# Minibinder design against a Corallococcus STAS/SEC14 domain-containing protein

The binder covered a mostly helical surface of the target, a STAS/SEC14 domain-containing protein from Corallococcus. One stretch of that surface was rich in leucine, valine and alanine, and a more polar stretch lay alongside it.

Target sequence: MEHQIREWTCGAHRIRMTAPDVLHTKYTGVVGLQDAKWALRVYEEMAAKGPFYLVAEVPGSELPAESRKYLANNVRAEWMRSVVYVGSDLSQRVVGKAMSVAMLLTGHAASFDTVFVDTMAQAEAWVDAHRLDHAPRRVG

Starting minibinder, 86 residues: MRELYEYVIERLREIDEGSPEDLLLILLIIFEFMEENIDDEDLRKLVKAMLKPLLEYLKENRGKTKKFRNIYEAIEDLLDFIDDAD

The predicted pose of the binder on its target:
Amino acid sequence: MEHQIREWTCGAHRIRMTAPDVLHTKYTGVVGLQDAKWALRVYEEMAAKGPFYLVAEVPGSELPAESRKYLANNVRAEWMRSVVYVGSDLSQRVVGKAMSVAMLLTGHAASFDTVFVDTMAQAEAWVDAHRLDHAPRRVG
Amino acid sequence: MRELYEYVIERLREIDEGSPEDLLLILLIIFEFMEENIDDEDLRKLVKAMLKPLLEYLKENRGKTKKFRNIYEAIEDLLDFIDDAD
Repeated sequence: MEHQIREWTCGAHRIRMTAPDVLHTKYTGVVGLQDAKWALRVYEEMAAKGPFYLVAEVPGSELPAESRKYLANNVRAEWMRSVVYVGSDLSQRVVGKAMSVAMLLTGHAASFDTVFVDTMAQAEAWVDAHRLDHAPRRVG
Repeated sequence: MRELYEYVIERLREIDEGSPEDLLLILLIIFEFMEENIDDEDLRKLVKAMLKPLLEYLKENRGKTKKFRNIYEAIEDLLDFIDDAD
């Protein structure tokens, strides 16, 4: 059965479903409140199918406080198997970790991993490894 | 715990003379510690105590770079989330 590749855009921002359980997002410039609301709708649609990996390319992006607060209040931790940030600088890592803690405080899930890598190839390798470690085992 | 708090305070006093990267690394350590211990109320209180002087430093320096303002606001929001969880 062929996979359908879905893509969503909002201004300079793009979200692409690269696998049934993977969203690849590329944020460019300021992620304003309208952009954050748009992204949440995509996350909700994806979460309806099950937990997923969120891979986010962040070079050149900025997540203002209003958008951060909106996402932290509305994204559910149980939606995420993990969040993988690609190409982040040190200040973006601090902000990303703060958001992860906030989502865990407001969510129902026990935990999810927040990971920082330099390249998309590293992100893909990490997701592949994580998926194998958490694959359901066959009962023999 | 009191010794760790005083160590963080001492490092914060040195940041005015040092690199902003040191502040960012300290914040990462604090947040990773909290993430690993998310359900521990006593540790959340300790994290609040460590974040408050960092927040005051960032308030005094928020005009220096956009980075400091973004981090200041992220810490402020996180403290609100911690208060709501407690």

All structures and effects on binding described here were computational predictions, not measurements.

At the start, binder helix 2 ran along the target from L90 to L105. Binder helix 4 shared that stretch and also reached target E62, A65, A72 and N73. Each round made replacements in the current lead, the best design up to that point. Below, residues belong to the binder unless marked as the target's.

## Round 1: I38E/E73D

For I38E/E73D, the predicted outcome was a large loss of affinity. Loop residue I38 had rested against target L104 and L105, and E73 in helix 4 against target A65. The variant could not be placed reliably. A charge beside two leucines was a plausible cause, although shortening E73 may have contributed.

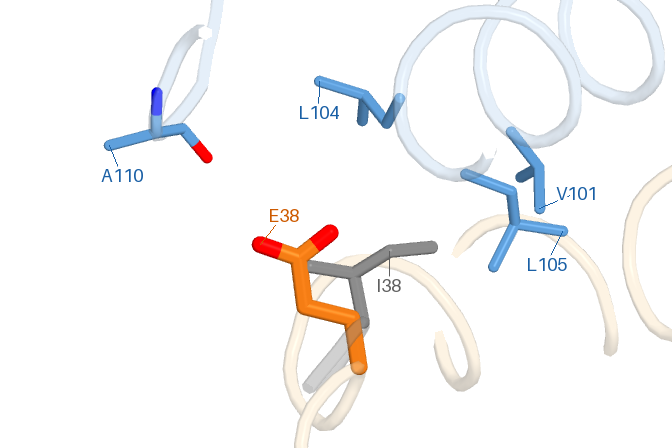
I38E overlaid on the earlier pose near target L104 and L105, with the old side chain gray, the new one orange and target residues blue. The close-ups each come from a single predicted structure, whose polar contacts are dashed; some don't hold up in repeat predictions, and the text doesn't count them.

## Round 2: E35K/N70E

Following E35K/N70E, the target was predicted to be bound less well than by the current lead. E35 in helix 2 had formed a salt bridge with target K97 and touched target L104, while N70 in helix 4 only grazed target E62 and R68. No dependable pose emerged, but lysine at 35 probably turned an attraction into a repulsion.

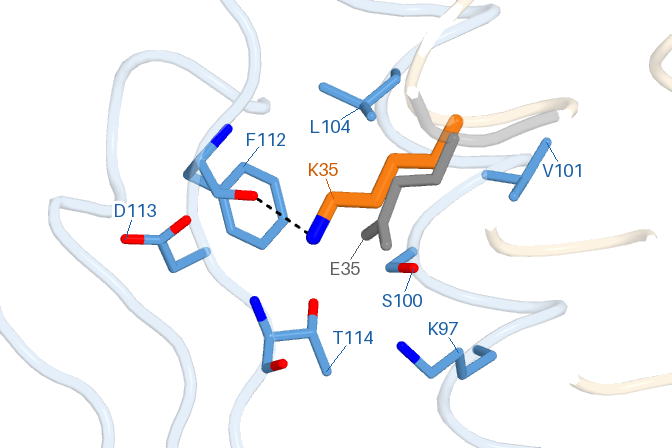
E35K beside target K97, L104, F112 and T114.

## Round 3: E32L/D77N

Benchmarked against the current lead, E32L/D77N ranked far lower for predicted binding. E32 in helix 2 had brushed target K97, and D77 in helix 4 had brushed target A65, R68 and K69. Such light contacts hardly explained the drop, and the new pose was uncertain. Removing two acids near basic target residues may have cost electrostatic attraction.

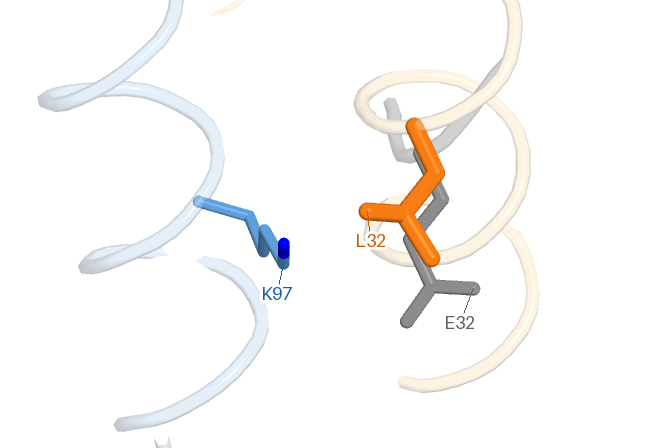
E32L overlaid on the earlier pose beside target K97.

## Round 4: L28A/E32D

The computed outcome for L28A/E32D was a loss of affinity. L28 in helix 2 had lain against target R93, V94 and K97, with E32 at the fringe of that same lysine. The binding position became unclear. Alanine may have left a gap where leucine had been, though its effect was not isolated.

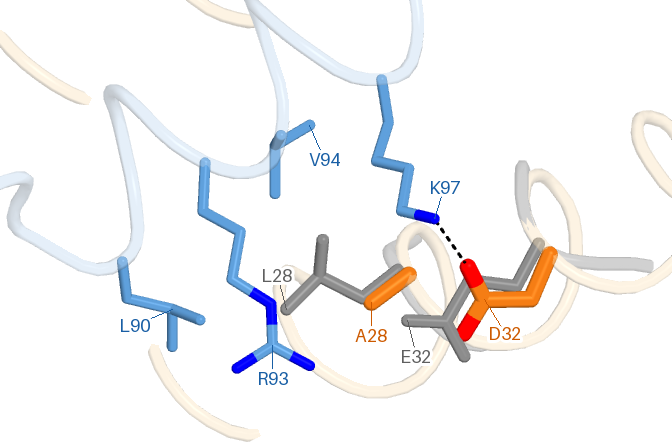
L28A/E32D beside target L90, R93, V94 and K97.

## Round 5: F31E/I38N

After F31E/I38N, the target was expected to be held more weakly than by the current lead. F31 in helix 2 had covered target V94, K97 and A98, and I38 had met target L104 and L105. There was no trustworthy pose, but both replacements put polar groups at largely nonpolar contacts, where shedding water would probably be costly.

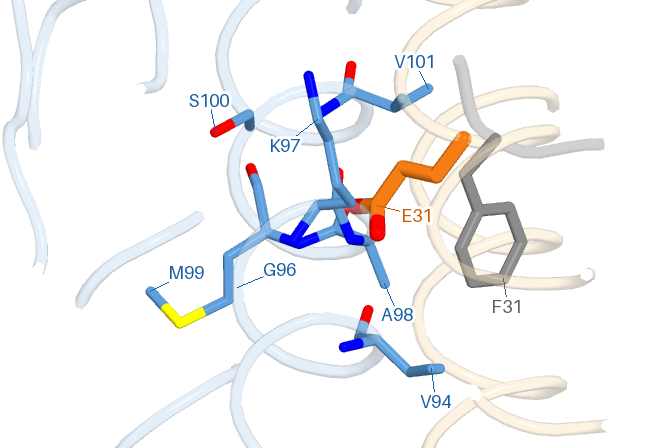
F31E overlaid on the earlier pose near target V94, K97, A98 and V101.

## Round 6: L25K/D77E

Compared with the current lead, L25K/D77E ranked higher for predicted binding. Where D77 had only skimmed the surface, E77 formed a salt bridge with target R68, presumably because glutamate reaches one carbon farther. In helix 2, K25 kept little of the contact L25 had made with target L90, and elsewhere E73 left target A65. The new bridge may have outweighed those losses. Both replacements were carried forward.

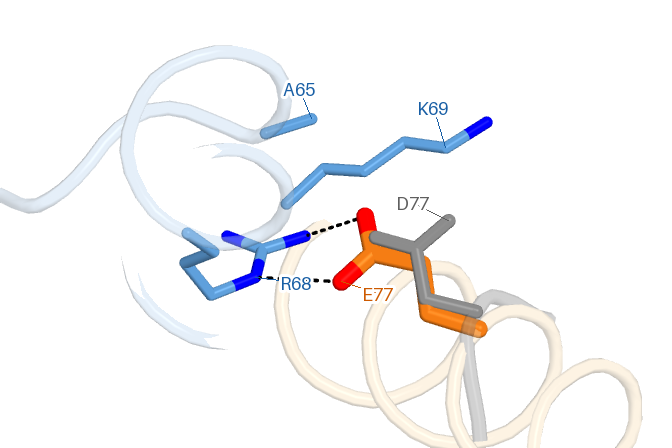
D77E beside target A65, R68 and K69.

## Round 7: L28F/E35K

For L28F/E35K, the prediction was a large fall in affinity. L28 had fitted against target R93, V94 and K97. E35 had paired with target K97, touched target L104 and hydrogen-bonded to target T114. Without a reliable pose, crowding by the ring and charge reversal both remained possible causes.

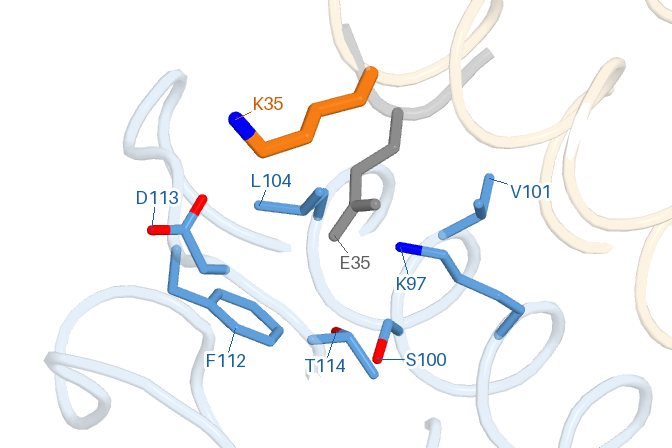
E35K overlaid on the earlier pose near target K97, L104 and T114.

## Round 8: L28F/A74S

Following L28F/A74S, modelled binding was far weaker than with the current lead. A74 in helix 4 had sat against target V95, next to the patch covered by L28. The variant found no convincing placement. Either a bulky ring at 28 or a hydroxyl at 74 could have disturbed close packing.

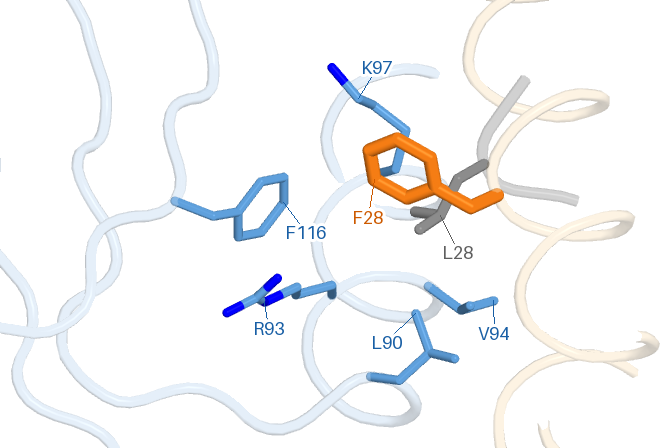
L28F beside target L90, R93, V94 and K97.

## Round 9: L51F/A74S

Set against the current lead, L51F/A74S ranked far lower for predicted binding. L51 in helix 3 had made no consistent target contact, so any effect there was probably through the binder's fold. The pose was again unresolved. A second steep loss involving A74S cast suspicion on serine against target V95.

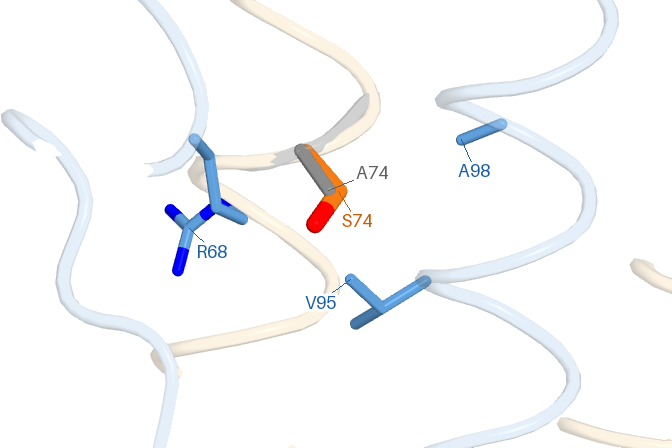
A74S beside target R68, V95 and A98.

## Round 10: L24K/F31M

The predicted result of L24K/F31M was a large loss of affinity. L24 in helix 2 had covered target L90, S91 and V94, and F31 had covered target V94, K97 and A98. The new contacts could not be assigned. Methionine remains nonpolar, so the charged lysine was the likelier cause, though neither was tested alone.

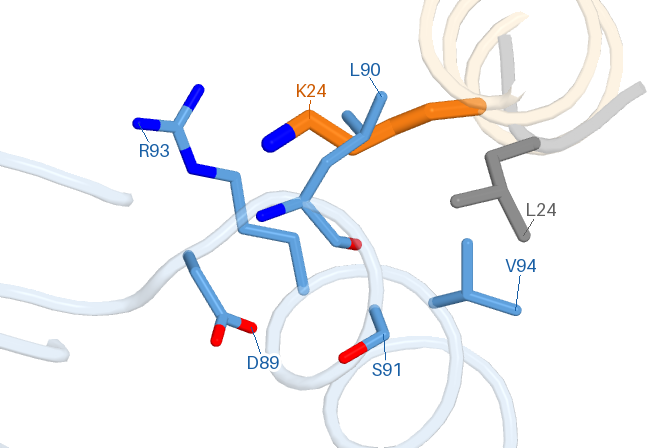
L24K overlaid on the earlier pose near target L90, S91 and V94.

## Round 11: L24V/K67R

After L24V/K67R, the target was predicted to be bound less tightly than by the current lead. V24 still met target L90 and V94 but lost target S91, which R67 in helix 4 touched just as K67 had. L28 lost target R93, while E35 gained target V101 and I71 gained target V94. The shorter valine may have filled its site less well.

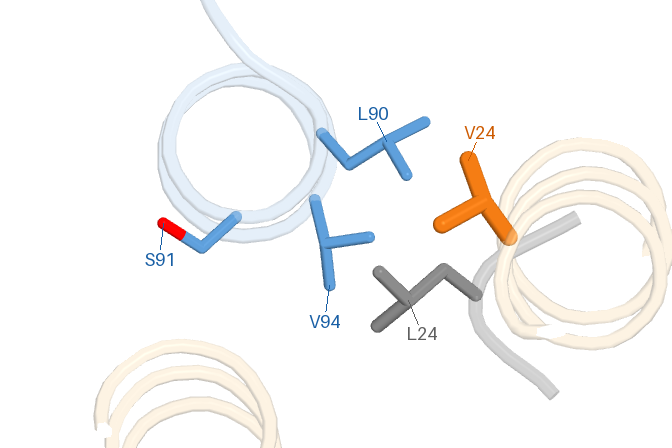
L24V beside target L90, S91 and V94.

## Round 12: A74S

Benchmarked against the current lead, A74S alone ranked far lower for predicted binding. Alanine's contact with target V95 gave way to an uncertain pose, suggesting a tight, nonpolar site unsuited to a hydroxyl. This replacement was enough to account for the losses in rounds 8 and 9, without showing that its partners were harmless.

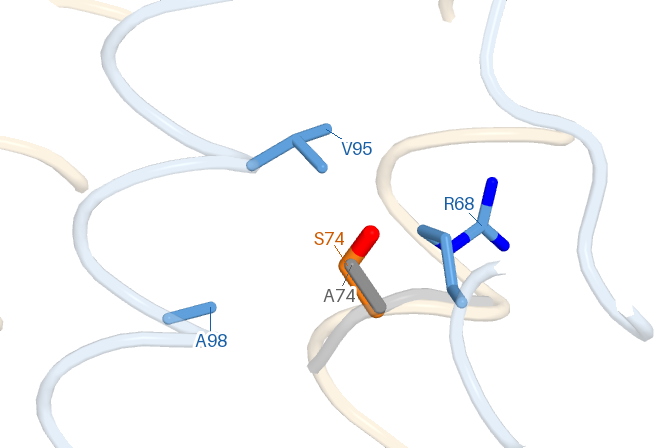
A74S with target V95 and nearby R68 and A98.

## Round 13: L24F/E32D

For L24F/E32D, the predicted outcome was a gain of affinity. F24 retained leucine's contacts with target L90, S91 and V94, and D32 turned a glancing contact with target K97 into a salt bridge. K25 also settled against target L90, and I71 against target V94. Fuller packing, a better placed acid or both could have been responsible. Both replacements joined the current lead.

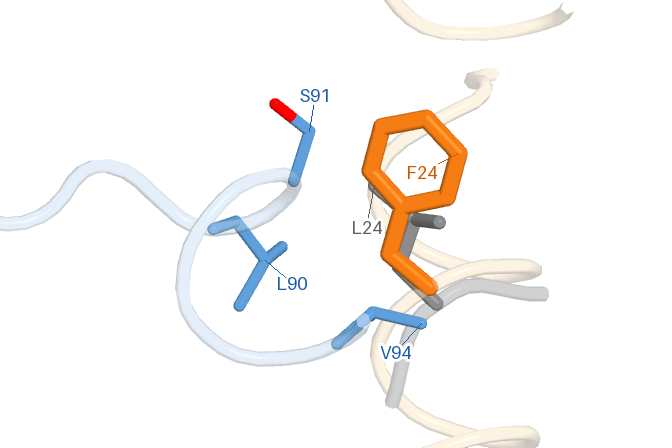
L24F beside target L90, S91 and V94.

## Round 14: F31D

Following F31D, the target was expected to be bound far more weakly than by the current lead. F31 had lain over target K97 and A98, and the variant had no reliable pose. Despite the nearby lysine, an acid did not suit this site, which suggested a need for nonpolar packing.

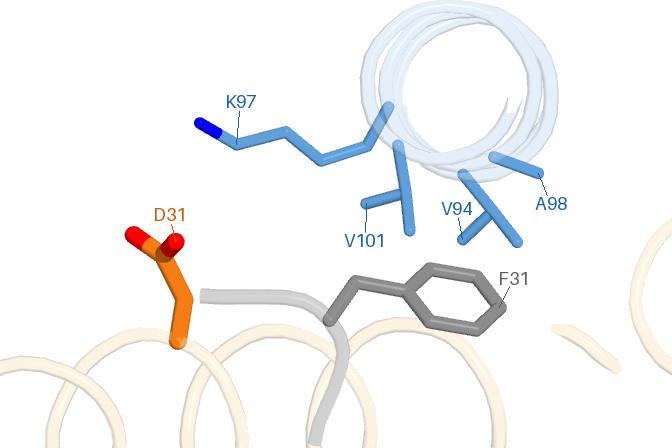
F31D overlaid on the earlier pose near target V94, K97, A98 and V101.

## Round 15: K25E/L28I

Compared with the current lead, K25E/L28I ranked lower for computed binding. E25 kept the contact with target L90. I28 held target R93 and V94 but exchanged target K97 for L90, and E35 gained target V101. Isoleucine branches closer to the backbone and may have fitted less well, but the charge reversal at 25 could also have mattered.

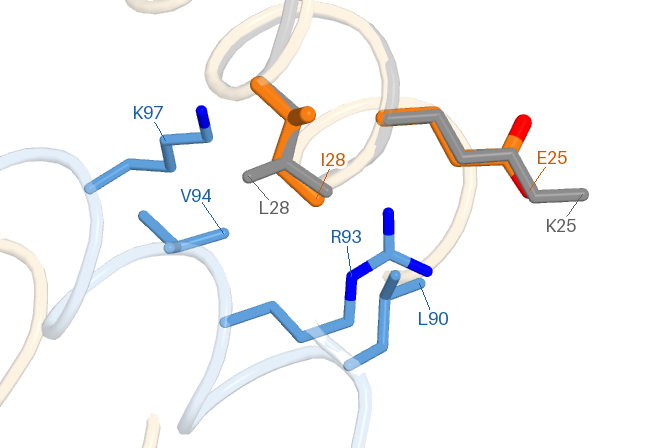
K25E/L28I beside target L90, R93, V94 and K97.

## Round 16: F31L

The computed outcome for F31L was a gain of affinity. L31 met target K97 and A98 as the ring had, while F24 lost target V94 and E35 lost target L104. These contacts did not explain the gain; perhaps a smaller nonpolar side chain sat more easily against the target helix. F31L was carried forward.

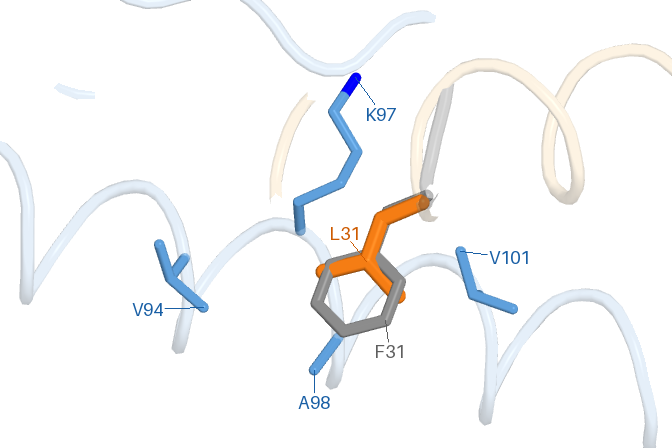
F31L beside target V94, K97, A98 and V101.

## Round 17: N70A/F81V

After N70A/F81V, predicted binding was far poorer than with the current lead. F81 in helix 4 had spanned target A72, A102 and T106, whereas V81 reached target A102 and L105. A70 kept a faint contact with target V95 but not with target R68. The packing of E35 shifted from target K97 to L104. Both smaller side chains may have loosened the fit of helix 4.

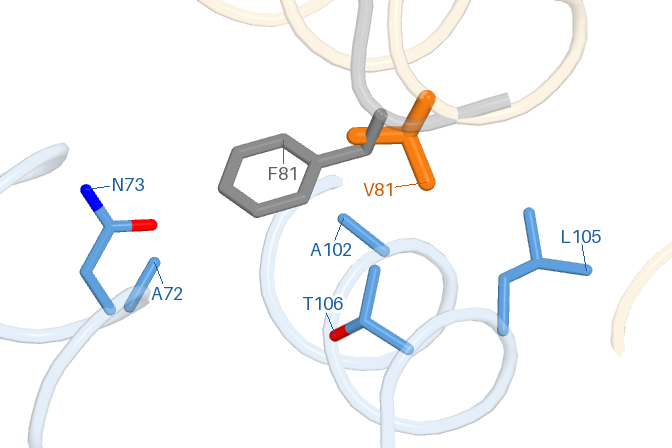
F81V beside target A72, A102, L105 and T106.

## Round 18: F81V

Set against the current lead, F81V alone ranked lower for predicted binding. Valine again gave up target A72 and T106 for target L105, and K66 no longer rested against target E62. Valine was apparently too short to span both stretches of the surface. The milder loss than in round 17 suggested that N70A had added a cost there.

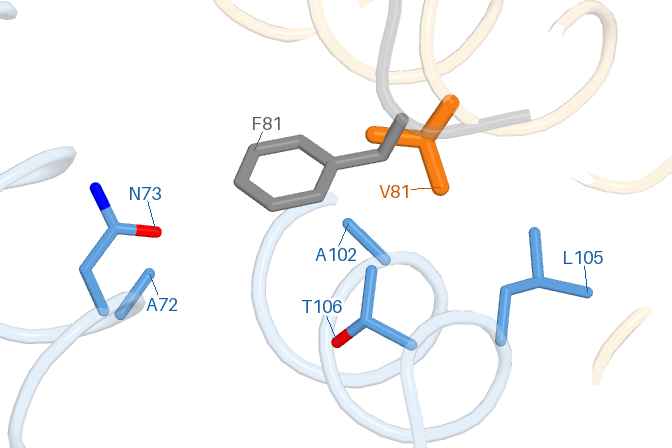
F81V with target A72, N73, A102, L105 and T106.

## Round 19: E35K

For E35K alone, the predicted outcome was a loss of affinity. The salt bridge with target K97 gave way to two positive charges close together. K35 touched target L104 and hydrogen-bonded to the backbone of target F112. Elsewhere, binder R69 formed a salt bridge with target E62 as K66 lost its packing there. The new contacts apparently did not offset the charge reversal.

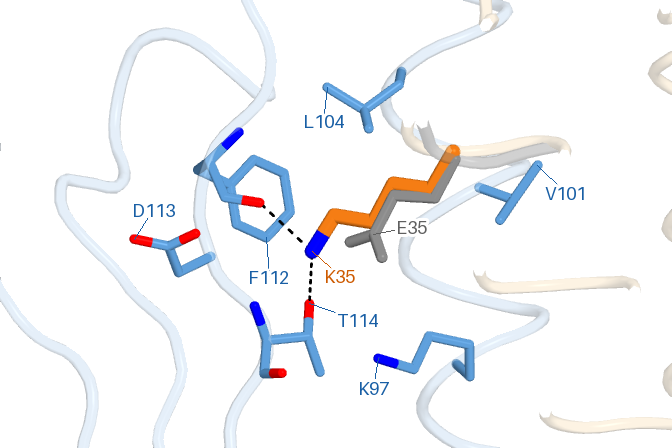
E35K beside target K97, V101, L104 and F112.

## The final design and what the target wants

The best design was the lead from round 16. It carried L24F/L25K/F31L/E32D/D77E, ranked far above the start for predicted binding and had a confidently modelled interface.

Final sequence: MRELYEYVIERLREIDEGSPEDLFKILLIILDFMEENIDDEDLRKLVKAMLKPLLEYLKENRGKTKKFRNIYEAIEELLDFIDDAD

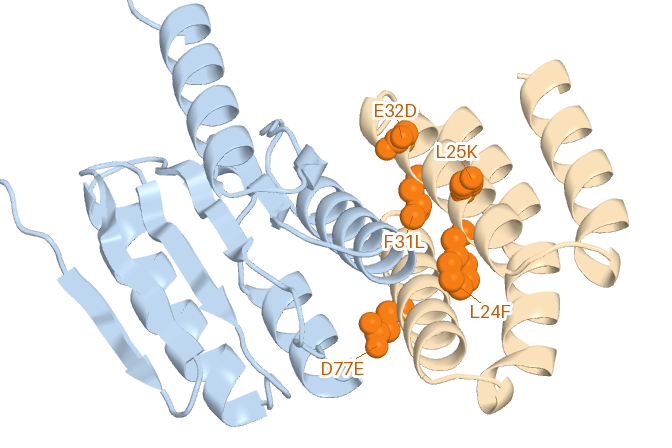
The final complex, with the target pale blue, the binder pale orange and side chains that differ from the start as orange spheres.

The predictions favored a nonpolar face across binder helices 2 and 4. In helix 2, that meant a large hydrophobic residue at 24 over target L90 and S91, leucine at 28 against target R93 and V94, and leucine in preference to phenylalanine at 31. M34 and loop residue I38 extended the face to target V101, L104 and L105. In helix 4, it meant alanine at 74 against target V95 and a ring at 81 spanning target A72 and A102, with the untested L78 between them.

Around that face, the predictions favored acids opposite the target's basic residues: D32 and E35 at target K97, and E73 and E77 at target R68. Single replacements argued against aspartate at 31, lysine at 35, serine at 74 and valine at 81. Paired replacements argued, less certainly, against lysine or valine at 24, reshaping L28, polar residues at 38, alanine at 70 and removing the acids at 32 and 77.